Q: How can a binder cover a greasy, methionine-rich stretch of helix while also accommodating the charged side chains along its edges? That is the problem at this site on a MarR family EPS-associated transcriptional regulator.

The target is: MSRPGTGPSQEIHLQVLRTIEARPDVTQRQLAQELGVSLGKTNYCLRALIDRGWVKANNFKNSNNKAAYTYLLTPKGMEEKAKITMKFLRKKMAEYEQLRAEIEDLGREVKRTHGGEHMTDSRHE

The starting binder is: EDFADILEYLEEYIDKEKELAYKAAIRENGEDDEETKETVENFFKNILEEFEEFLEEFLRRRRR

Co-folded model of the target and the binder:
Amino acid sequence: MSRPGTGPSQEIHLQVLRTIEARPDVTQRQLAQELGVSLGKTNYCLRALIDRGWVKANNFKNSNNKAAYTYLLTPKGMEEKAKITMKFLRKKMAEYEQLRAEIEDLGREVKRTHGGEHMTDSRHE
Amino acid sequence: EDFADILEYLEEYIDKEKELAYKAAIRENGEDDEETKETVENFFKNILEEFEEFLEEFLRRRRR
């Protein structure tokens, strides 16, 4: 059974990359909240991006215990972020065009019905 | 429709992201080299070209 790329997972990856770029010291809890997903899912996505070489996690000088990390996009991560952004833009534009065409088609039908509408507005199912 | 504007914004966006990717490469390598610069340039050029091809088809389908 092949999952067709799981469009939502690519959106989550993009959101992670964007958030890290804007806020390198974001915690995983903050990231999970912004993404609207579980902490476990957030951790999984982050590890996947690190495994791909798109993100690096650096310990900074937290003298105490805490996993105090800064996240950095690698050069590859920057490139892939832009690529995914442009892919989603194209996808959204195509979806927008499909919706626009449907609305336009319905609008023409409504206008034609208005001009020759029988007696009442009741067309029914 | 703001498609003329979107093209300008996209070119500016790509230029900005290209600079950020190059700066990240310099940070990792510790120096500027021509091979890295060329690789980054080509990657973003391809992204822009793919979008421009999409945009031509998109506008054609809308029957401007």
């Amino acid at each position: 059974m092949s999952r067709p790329g799981t469009g939502p997972s690519q959106e989550i990856h993009l959101q992670v990359l964007r958030t890290i770029e804007a806020r390198p010291d974001v915690t995983q809890r903050q990231l999970a909240q912004e993404l609207g997903v579980s902490l476990g899912k957030t951790n999984y996505c982050l590890r996947a991006l690190i495994d791909r070489g798109w993100v690096k996690a650096n310990n900074f000088k937290n003298s105490n215990n805490k996993a105090a990390y800064t996240y950095l996009l690698t050069p590859k991560g920057m490139e892939e972020k832009a690529k995914i952004t442009m892919k989603f833009l194209r996808k959204k534009m195509a979806e927008y065009e499909q919706l626009r065409a449907e609305i336009e088609d319905l609008g023409r039908e409504v206008k034609r019905t208005h001009g020759g509408e029988h007696m009442t507005d009741s067309r029914h199912e | 429709e703001d498609f003329a504007d979107i093209l300008e914004y996209l070119e500016e966006y790509i230029d900005k992201e290209k600079e950020l990717a190059y700066k990240a490469a310099i940070r990792e390598n510790g120096e500027d080299d021509e091979e890295t610069k060329e690789t980054v340039e080509n990657f973003f050029k391809n992204i822009l070209e793919e979008f421009e091809e999409f945009l031509e088809e998109f506008l054609r389908r809308r029957r401007r």

A: The binder uses two helices to lay mostly nonpolar side chains over target Pro75, Met78, Met86, Leu89 and Met93, with salt bridges at the margins. All structures and binding outcomes here are computed predictions, not measurements. Each design is compared with its parent, the best design so far.

Q: What do the binder replacements Ala21Ile/Phe43Gln do?

A: This design is expected to be a weaker binder. Ile21 reaches beyond target Met78 to Pro75 and Glu79, while Gln43 trades packing against target Lys83 for a hydrogen bond. Binder Tyr13 loses its hydrogen bond to target Thr85, so the pair may unsettle the fit nearby.

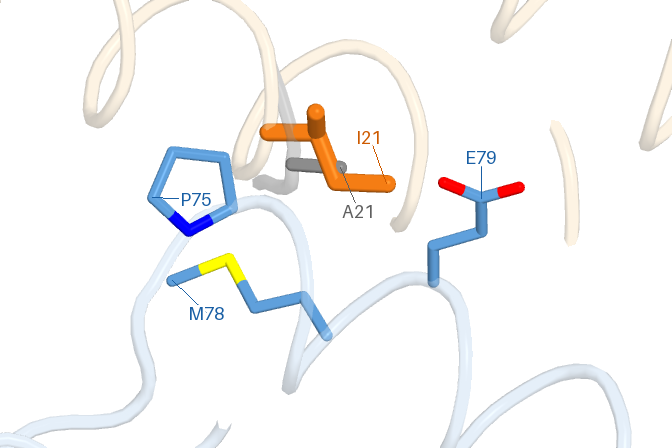
Ala21Ile, with the old side chain gray, the new one orange, and target Pro75, Met78 and Glu79 blue. The close-ups each come from a single predicted structure, whose polar contacts are dashed; the discussion ignores those that don't recur across predictions.

Q: What about Ala24Gly/Phe54Tyr?

A: A much weaker binder is predicted. Glycine removes the methyl group resting on target Pro75 and generally destabilizes helices. Tyr54 keeps the ring's contacts with target Arg90 and Met93 and adds a hydrogen bond to the Arg90 backbone. Either replacement could be responsible.

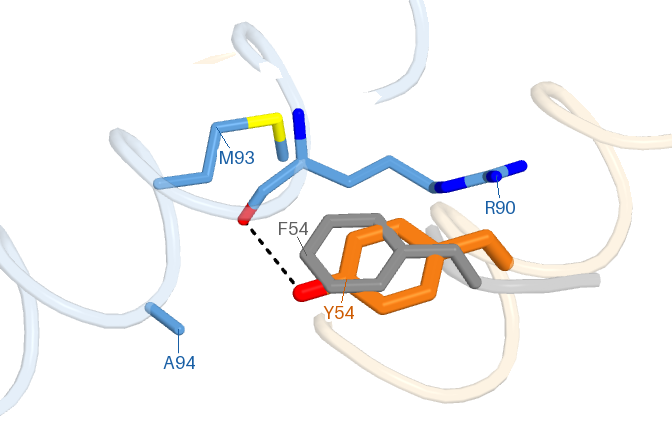
Phe54Tyr beside target Arg90, Met93 and Ala94.

Q: And Phe3Trp/Glu50Phe?

A: It is expected to be a far weaker binder. In the parent, Phe3 lies against target Met93 and Glu50 only grazes target Arg90. The variant cannot be placed reliably on the target, so its contacts offer no explanation.

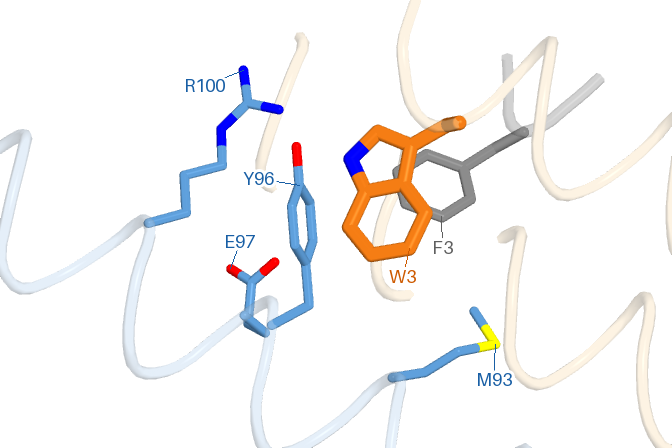
Phe3Trp with target Met93, Tyr96, Glu97 and Arg100.

Q: How does Leu55Met/Arg62Leu fare?

A: Predicted binding is about the same. Met55 settles against target Met93. Leu62 gives up the salt bridge to target Glu97, but replaces a like-charge encounter with target Arg100 by packing. Binder Arg61 takes over the bridge, which may even things out. The parent stays.

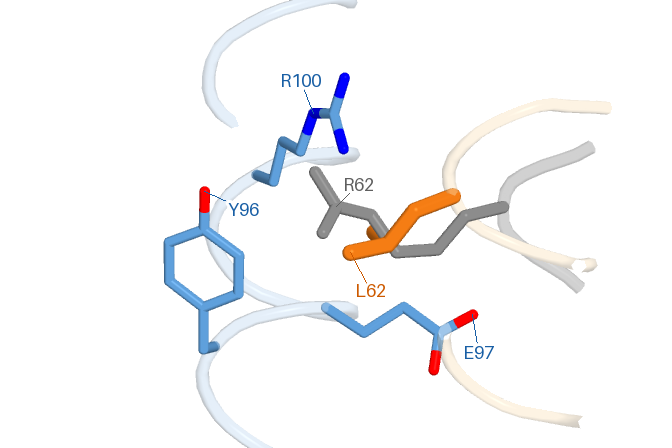
Arg62Leu near target Tyr96, Glu97 and Arg100.

Q: What happens with Ala24His/Phe54Ile?

A: The prediction is a much weaker binder, with no dependable bound arrangement. Histidine may be too bulky where alanine meets target Pro75, and isoleucine lacks the flat ring that covers target Arg90 and Met93, but both explanations are conjecture.

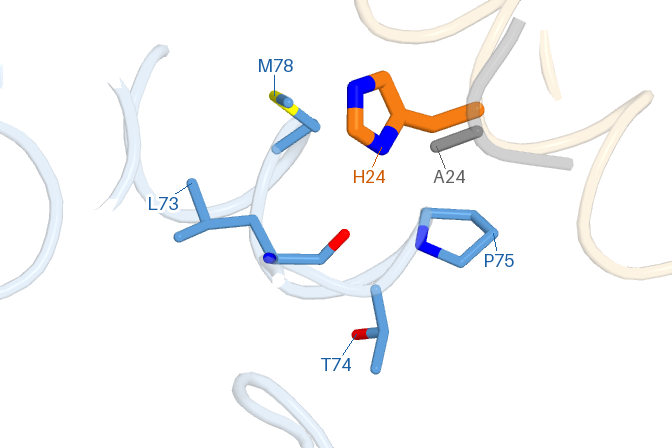
Ala24His laid onto the parent's pose, with target Leu73, Thr74, Pro75 and Met78.

Q: And Glu17Ile/Phe54Tyr?

A: This one is expected to be a weaker binder. Ile17 touches target Met78 and removes a negative charge near target Glu21, but loses the salt bridge to target Lys81 and the contact with Ala82. Tyr54 again bonds to the backbone of target Arg90. The lost bridge may matter, though the tyrosine could contribute too.

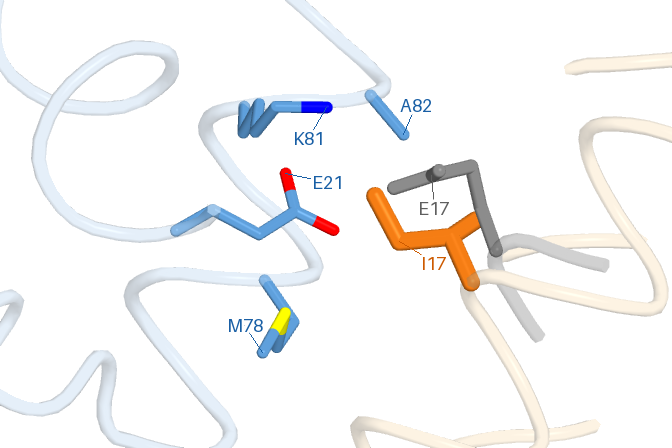
Glu17Ile among target Glu21, Met78, Lys81 and Ala82.

Q: What comes of Glu19Asp/Ile47Leu?

A: It is expected to be a stronger binder, and both replacements carry forward in the new parent. Position 19 has no lasting target contact before or after. Leu47 keeps isoleucine's contacts with target Ala82 and Lys83 but loses Met86. The contacts do not explain the gain; leucine's greater preference for helices is one possibility.

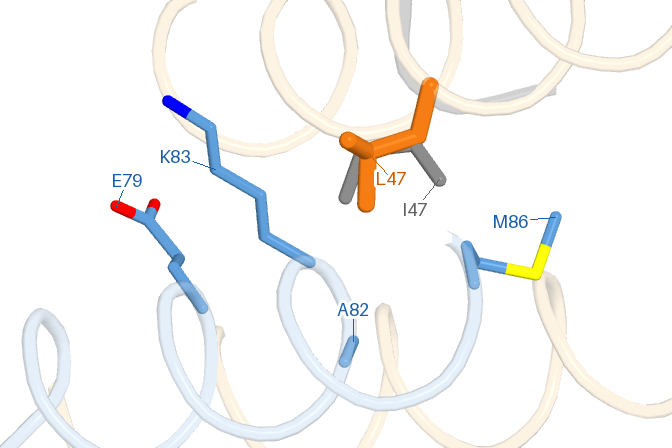
Ile47Leu with target Glu79, Ala82, Lys83 and Met86.

Q: On that parent, what does Tyr13Met/Phe54Tyr do?

A: A far weaker binder is expected. Met13 still touches target Thr85 but loses tyrosine's hydrogen bond to it and the packing against Met86. Tyr54 stays on target Arg90 and Met93, this time without a backbone bond. Losing the ring at 13 is a plausible cost, though it cannot be separated from Tyr54.

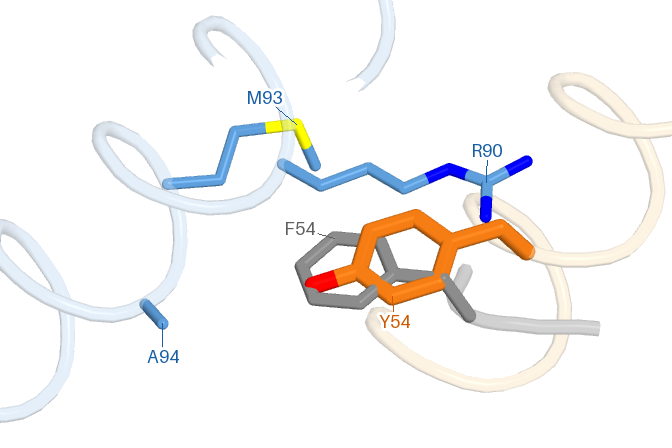
Phe54Tyr alongside target Arg90, Met93 and Ala94.

Q: How about Leu10Phe/Tyr13Gln?

A: The design is predicted to be a much weaker binder, and its placement is uncertain. The parent's Leu10 lies on target Met86 and Leu89, and its Tyr13 on target Thr85 and Met86. Phenylalanine might crowd this patch, while glutamine offers it less nonpolar surface.

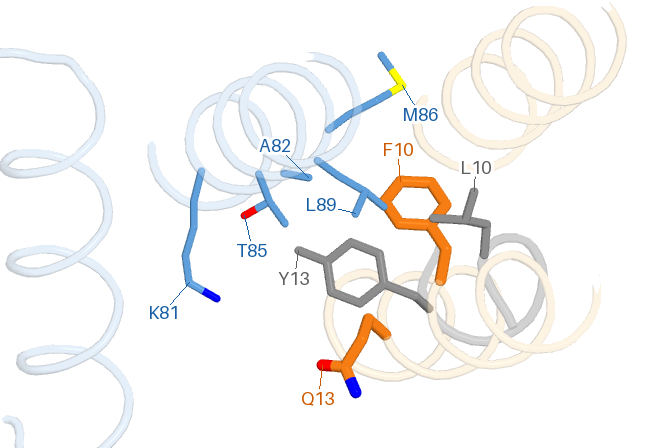
Leu10Phe/Tyr13Gln with target Lys81, Ala82, Thr85, Met86 and Leu89.

Q: And Ile6Met/Glu28Lys?

A: Expected binding is far weaker. Met6 loses isoleucine's hold on target Met93 and only brushes Leu89. Lys28 still rests on target Pro75, but cannot keep the salt bridge that this parent's Glu28 makes with target Lys56. Both losses may count.

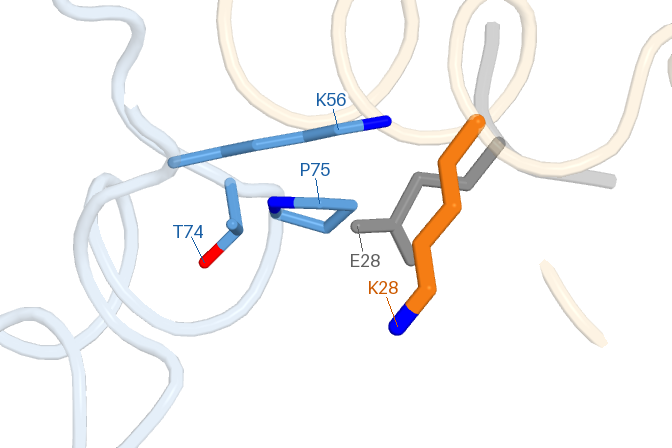
Glu28Lys near target Lys56, Thr74 and Pro75.

Q: What does Phe3Pro/Glu28Arg give?

A: It gives what is expected to be a much weaker binder. No reliable complex emerges, so only the old contacts offer clues. Proline removes a ring that covers target Met93 and Tyr96 in this parent, and arginine reverses the charge facing target Lys56.

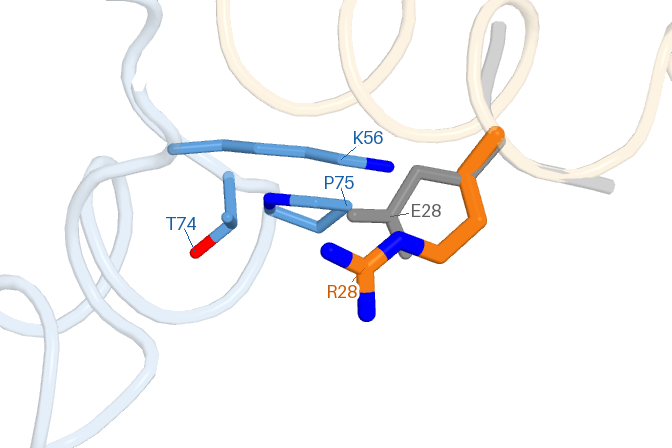
Glu28Arg with target Lys56, Thr74 and Pro75.

Q: What about Asp2Trp/Ala24Thr?

A: A weaker binder is predicted. Asp2 hydrogen-bonds to target Tyr96, whereas Trp2 finds no steady partner. Thr24 touches target Thr74 as well as Pro75, but its branched side chain suits a helix less well than alanine, which may offset the added contact.

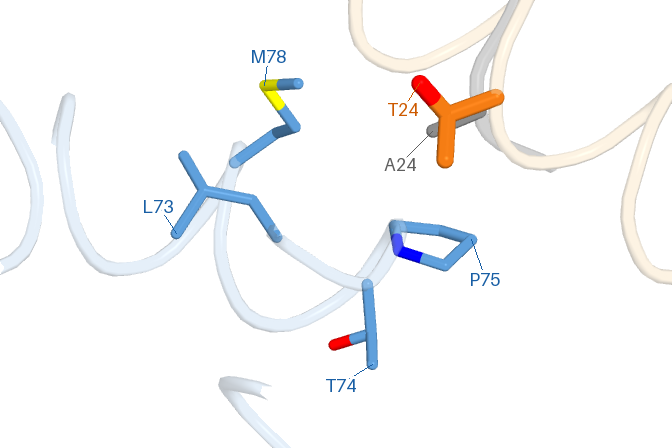
Ala24Thr beside target Leu73, Thr74, Pro75 and Met78.

Q: How does Phe51Met/Leu55Phe compare?

A: It is expected to bind about as well as the parent, which is retained. Met51 keeps target Met86 and Arg90 but releases Leu89 and Met93. Phe55 covers those released residues, where leucine hardly reached Met93. A ring one helical turn along seems able to compensate.

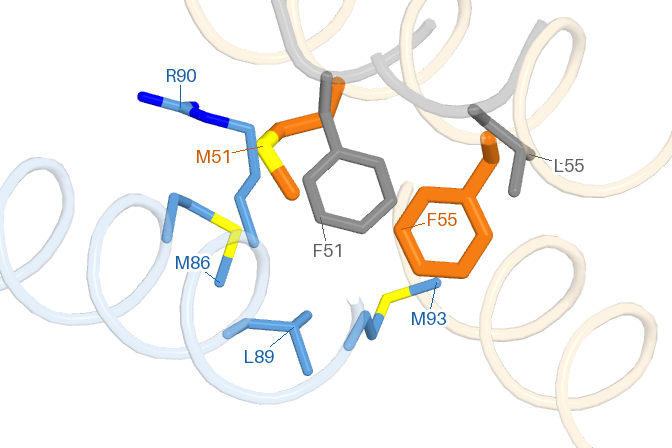
Phe51Met/Leu55Phe with target Met86, Leu89, Arg90 and Met93.

Q: And Tyr13Lys/Phe51Asn?

A: This is expected to be a far weaker binder. Lys13 scarcely reaches target Thr85, losing tyrosine's hydrogen bond and packing. Asn51 touches target Met86 and hydrogen-bonds to Arg90 but leaves Leu89 and Met93. Polar side chains are probably poor substitutes for rings over this greasy surface.

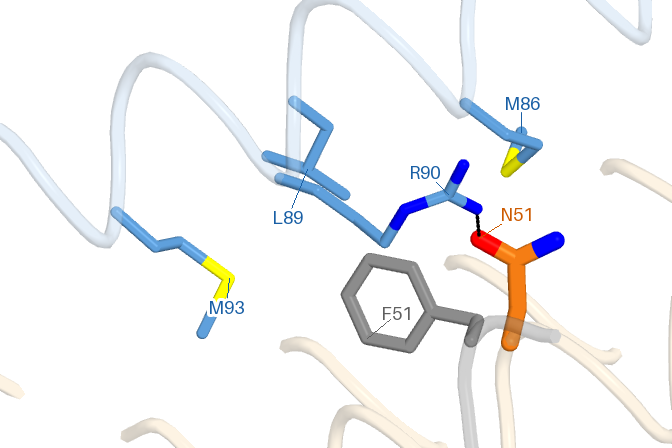
Phe51Asn facing target Met86, Leu89, Arg90 and Met93.

Q: What happens with Leu10Ala/Val40Ile?

A: A stronger binder is expected, and this design becomes the parent. Ala10 loses target Leu89 and only skims Met86, while Ile40, like valine, hardly meets target Glu79. Elsewhere, binder Tyr13 gains target Ala82 and binder Leu47 gains target Met86. A smaller residue at 10 may let its neighbors settle closer, but neither replacement is tested alone.

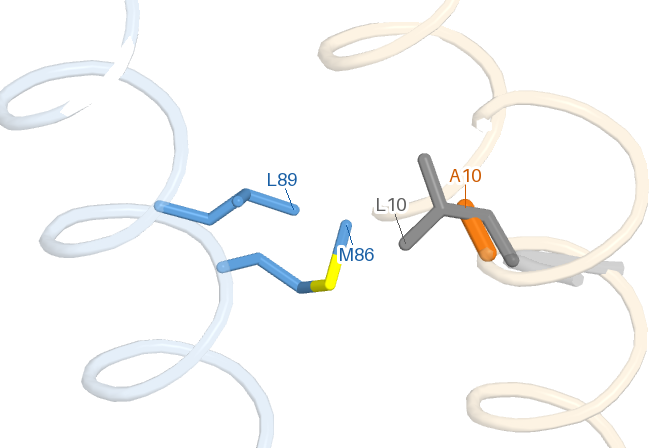
Leu10Ala near target Met86 and Leu89.

Q: From there, what does Phe43Leu/Arg62Glu do?

A: The result is predicted to be a much weaker binder. Leu43 keeps target Glu79 but loses Lys83. Glu62 forms a salt bridge with target Arg100 in place of arginine's bridge to Glu97, and binder Arg61 does not step in. Reduced packing, an unpaired target Glu97 or both could be responsible.

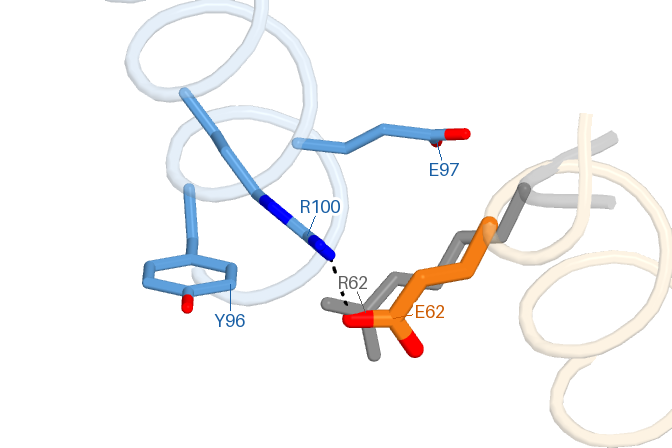
Arg62Glu with target Tyr96, Glu97 and Arg100.

Q: How about Tyr13Phe/Arg62Trp?

A: Expected binding is essentially unchanged, so the parent stays. Phe13 keeps the packing against target Ala82, Thr85 and Met86 without the hydrogen bond, suggesting that the ring matters more than the hydroxyl. Trp62 spreads over target Tyr96, Glu97 and Arg100, with a backbone hydrogen bond to Arg100, while binder Arg61 pairs with target Glu97.

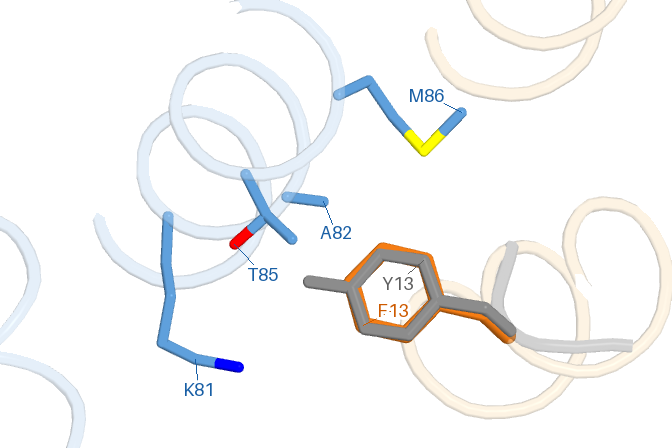
Tyr13Phe among target Lys81, Ala82, Thr85 and Met86.

Q: And Phe44Met/Arg62Trp?

A: Neither a stronger nor a weaker binder is expected, and the pair is not kept. Met44 meets target Glu79 and Ala82 as phenylalanine does, so a flexible nonpolar side chain may suffice. Trp62 again covers target Tyr96, Glu97 and Arg100, and binder Arg61 supplies the salt bridge.

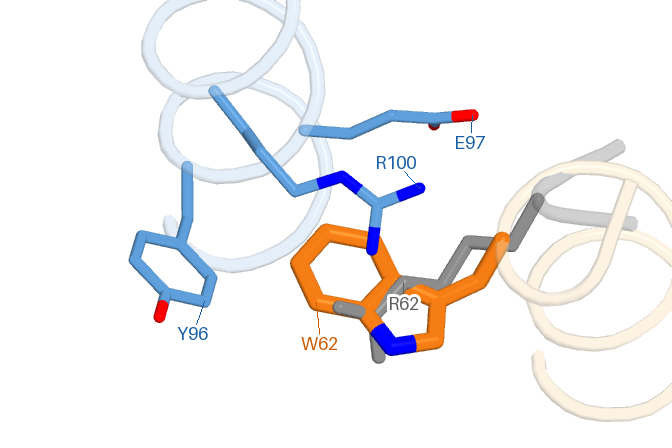
Arg62Trp beside target Tyr96, Glu97 and Arg100.

Q: What does Ala4Glu/Arg62Leu do?

A: It is predicted to be a comparable binder, leaving the parent in place. Neither residue at position 4 engages the target consistently. Leu62 lies against target Tyr96 and Arg100, and binder Arg61 once more inherits the bridge to target Glu97, probably cushioning the change.

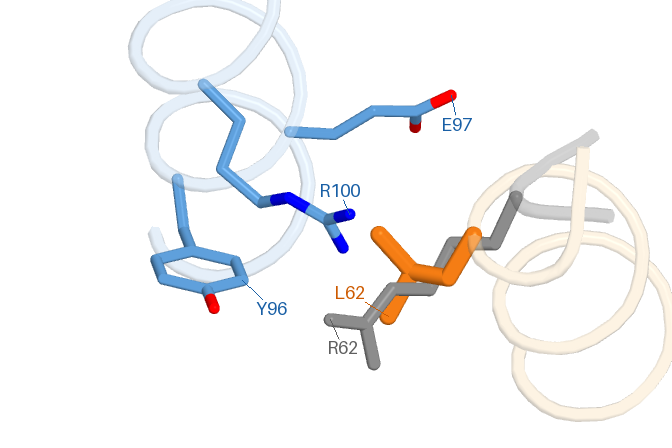
Arg62Leu alongside target Tyr96, Glu97 and Arg100.

Q: Which design is best overall?

A: The one carrying Leu10Ala/Glu19Asp/Val40Ile/Ile47Leu. It is expected to be a stronger binder than the start, and its interface is modelled with confidence.

Its sequence is: EDFADILEYAEEYIDKEKDLAYKAAIRENGEDDEETKETIENFFKNLLEEFEEFLEEFLRRRRR

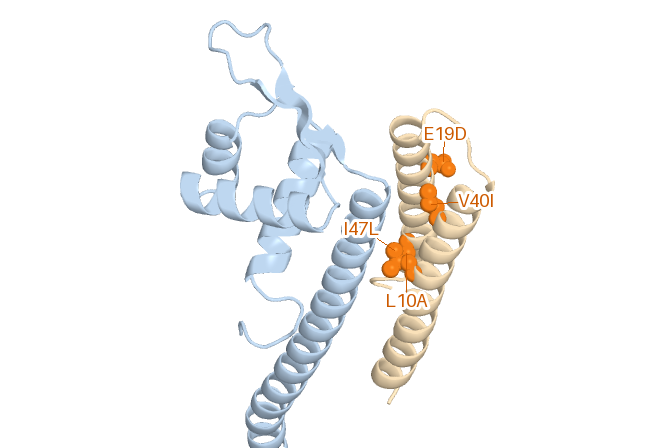
The whole final complex, with the target pale blue, the binder pale orange, and side chains that differ from the start as orange spheres.

Q: So what does this target want from a binder?

A: The predictions favor nonpolar cover along the target helix from Ala82 to Met93, supplied by binder Phe3, Ile6, Ile14, Leu47, Phe51, Phe54, Phe58 and an aromatic ring at 13. Binder Phe43 and Phe44 extend that cover to target Glu79. Methionine appears tolerable at binder position 44, or at 51 when 55 provides a ring. More bulk is not always preferred: the best design has alanine at 10, 21 and 24.

At the edges, the predictions favor acidic binder residues at 17 and 28, facing target Lys81 and Lys56, and a binder arginine at 62 or 61 paired with target Glu97. They disfavor reversing the binder's charge at 28 or 62, losing the ring at 13, putting a small polar residue at 51, and replacing Ala24, Phe43 or Phe54. Because the replacements come in pairs, each of these preferences is an inference, but together they favor preserving nonpolar packing and charge pairing over simply adding hydrogen bonds.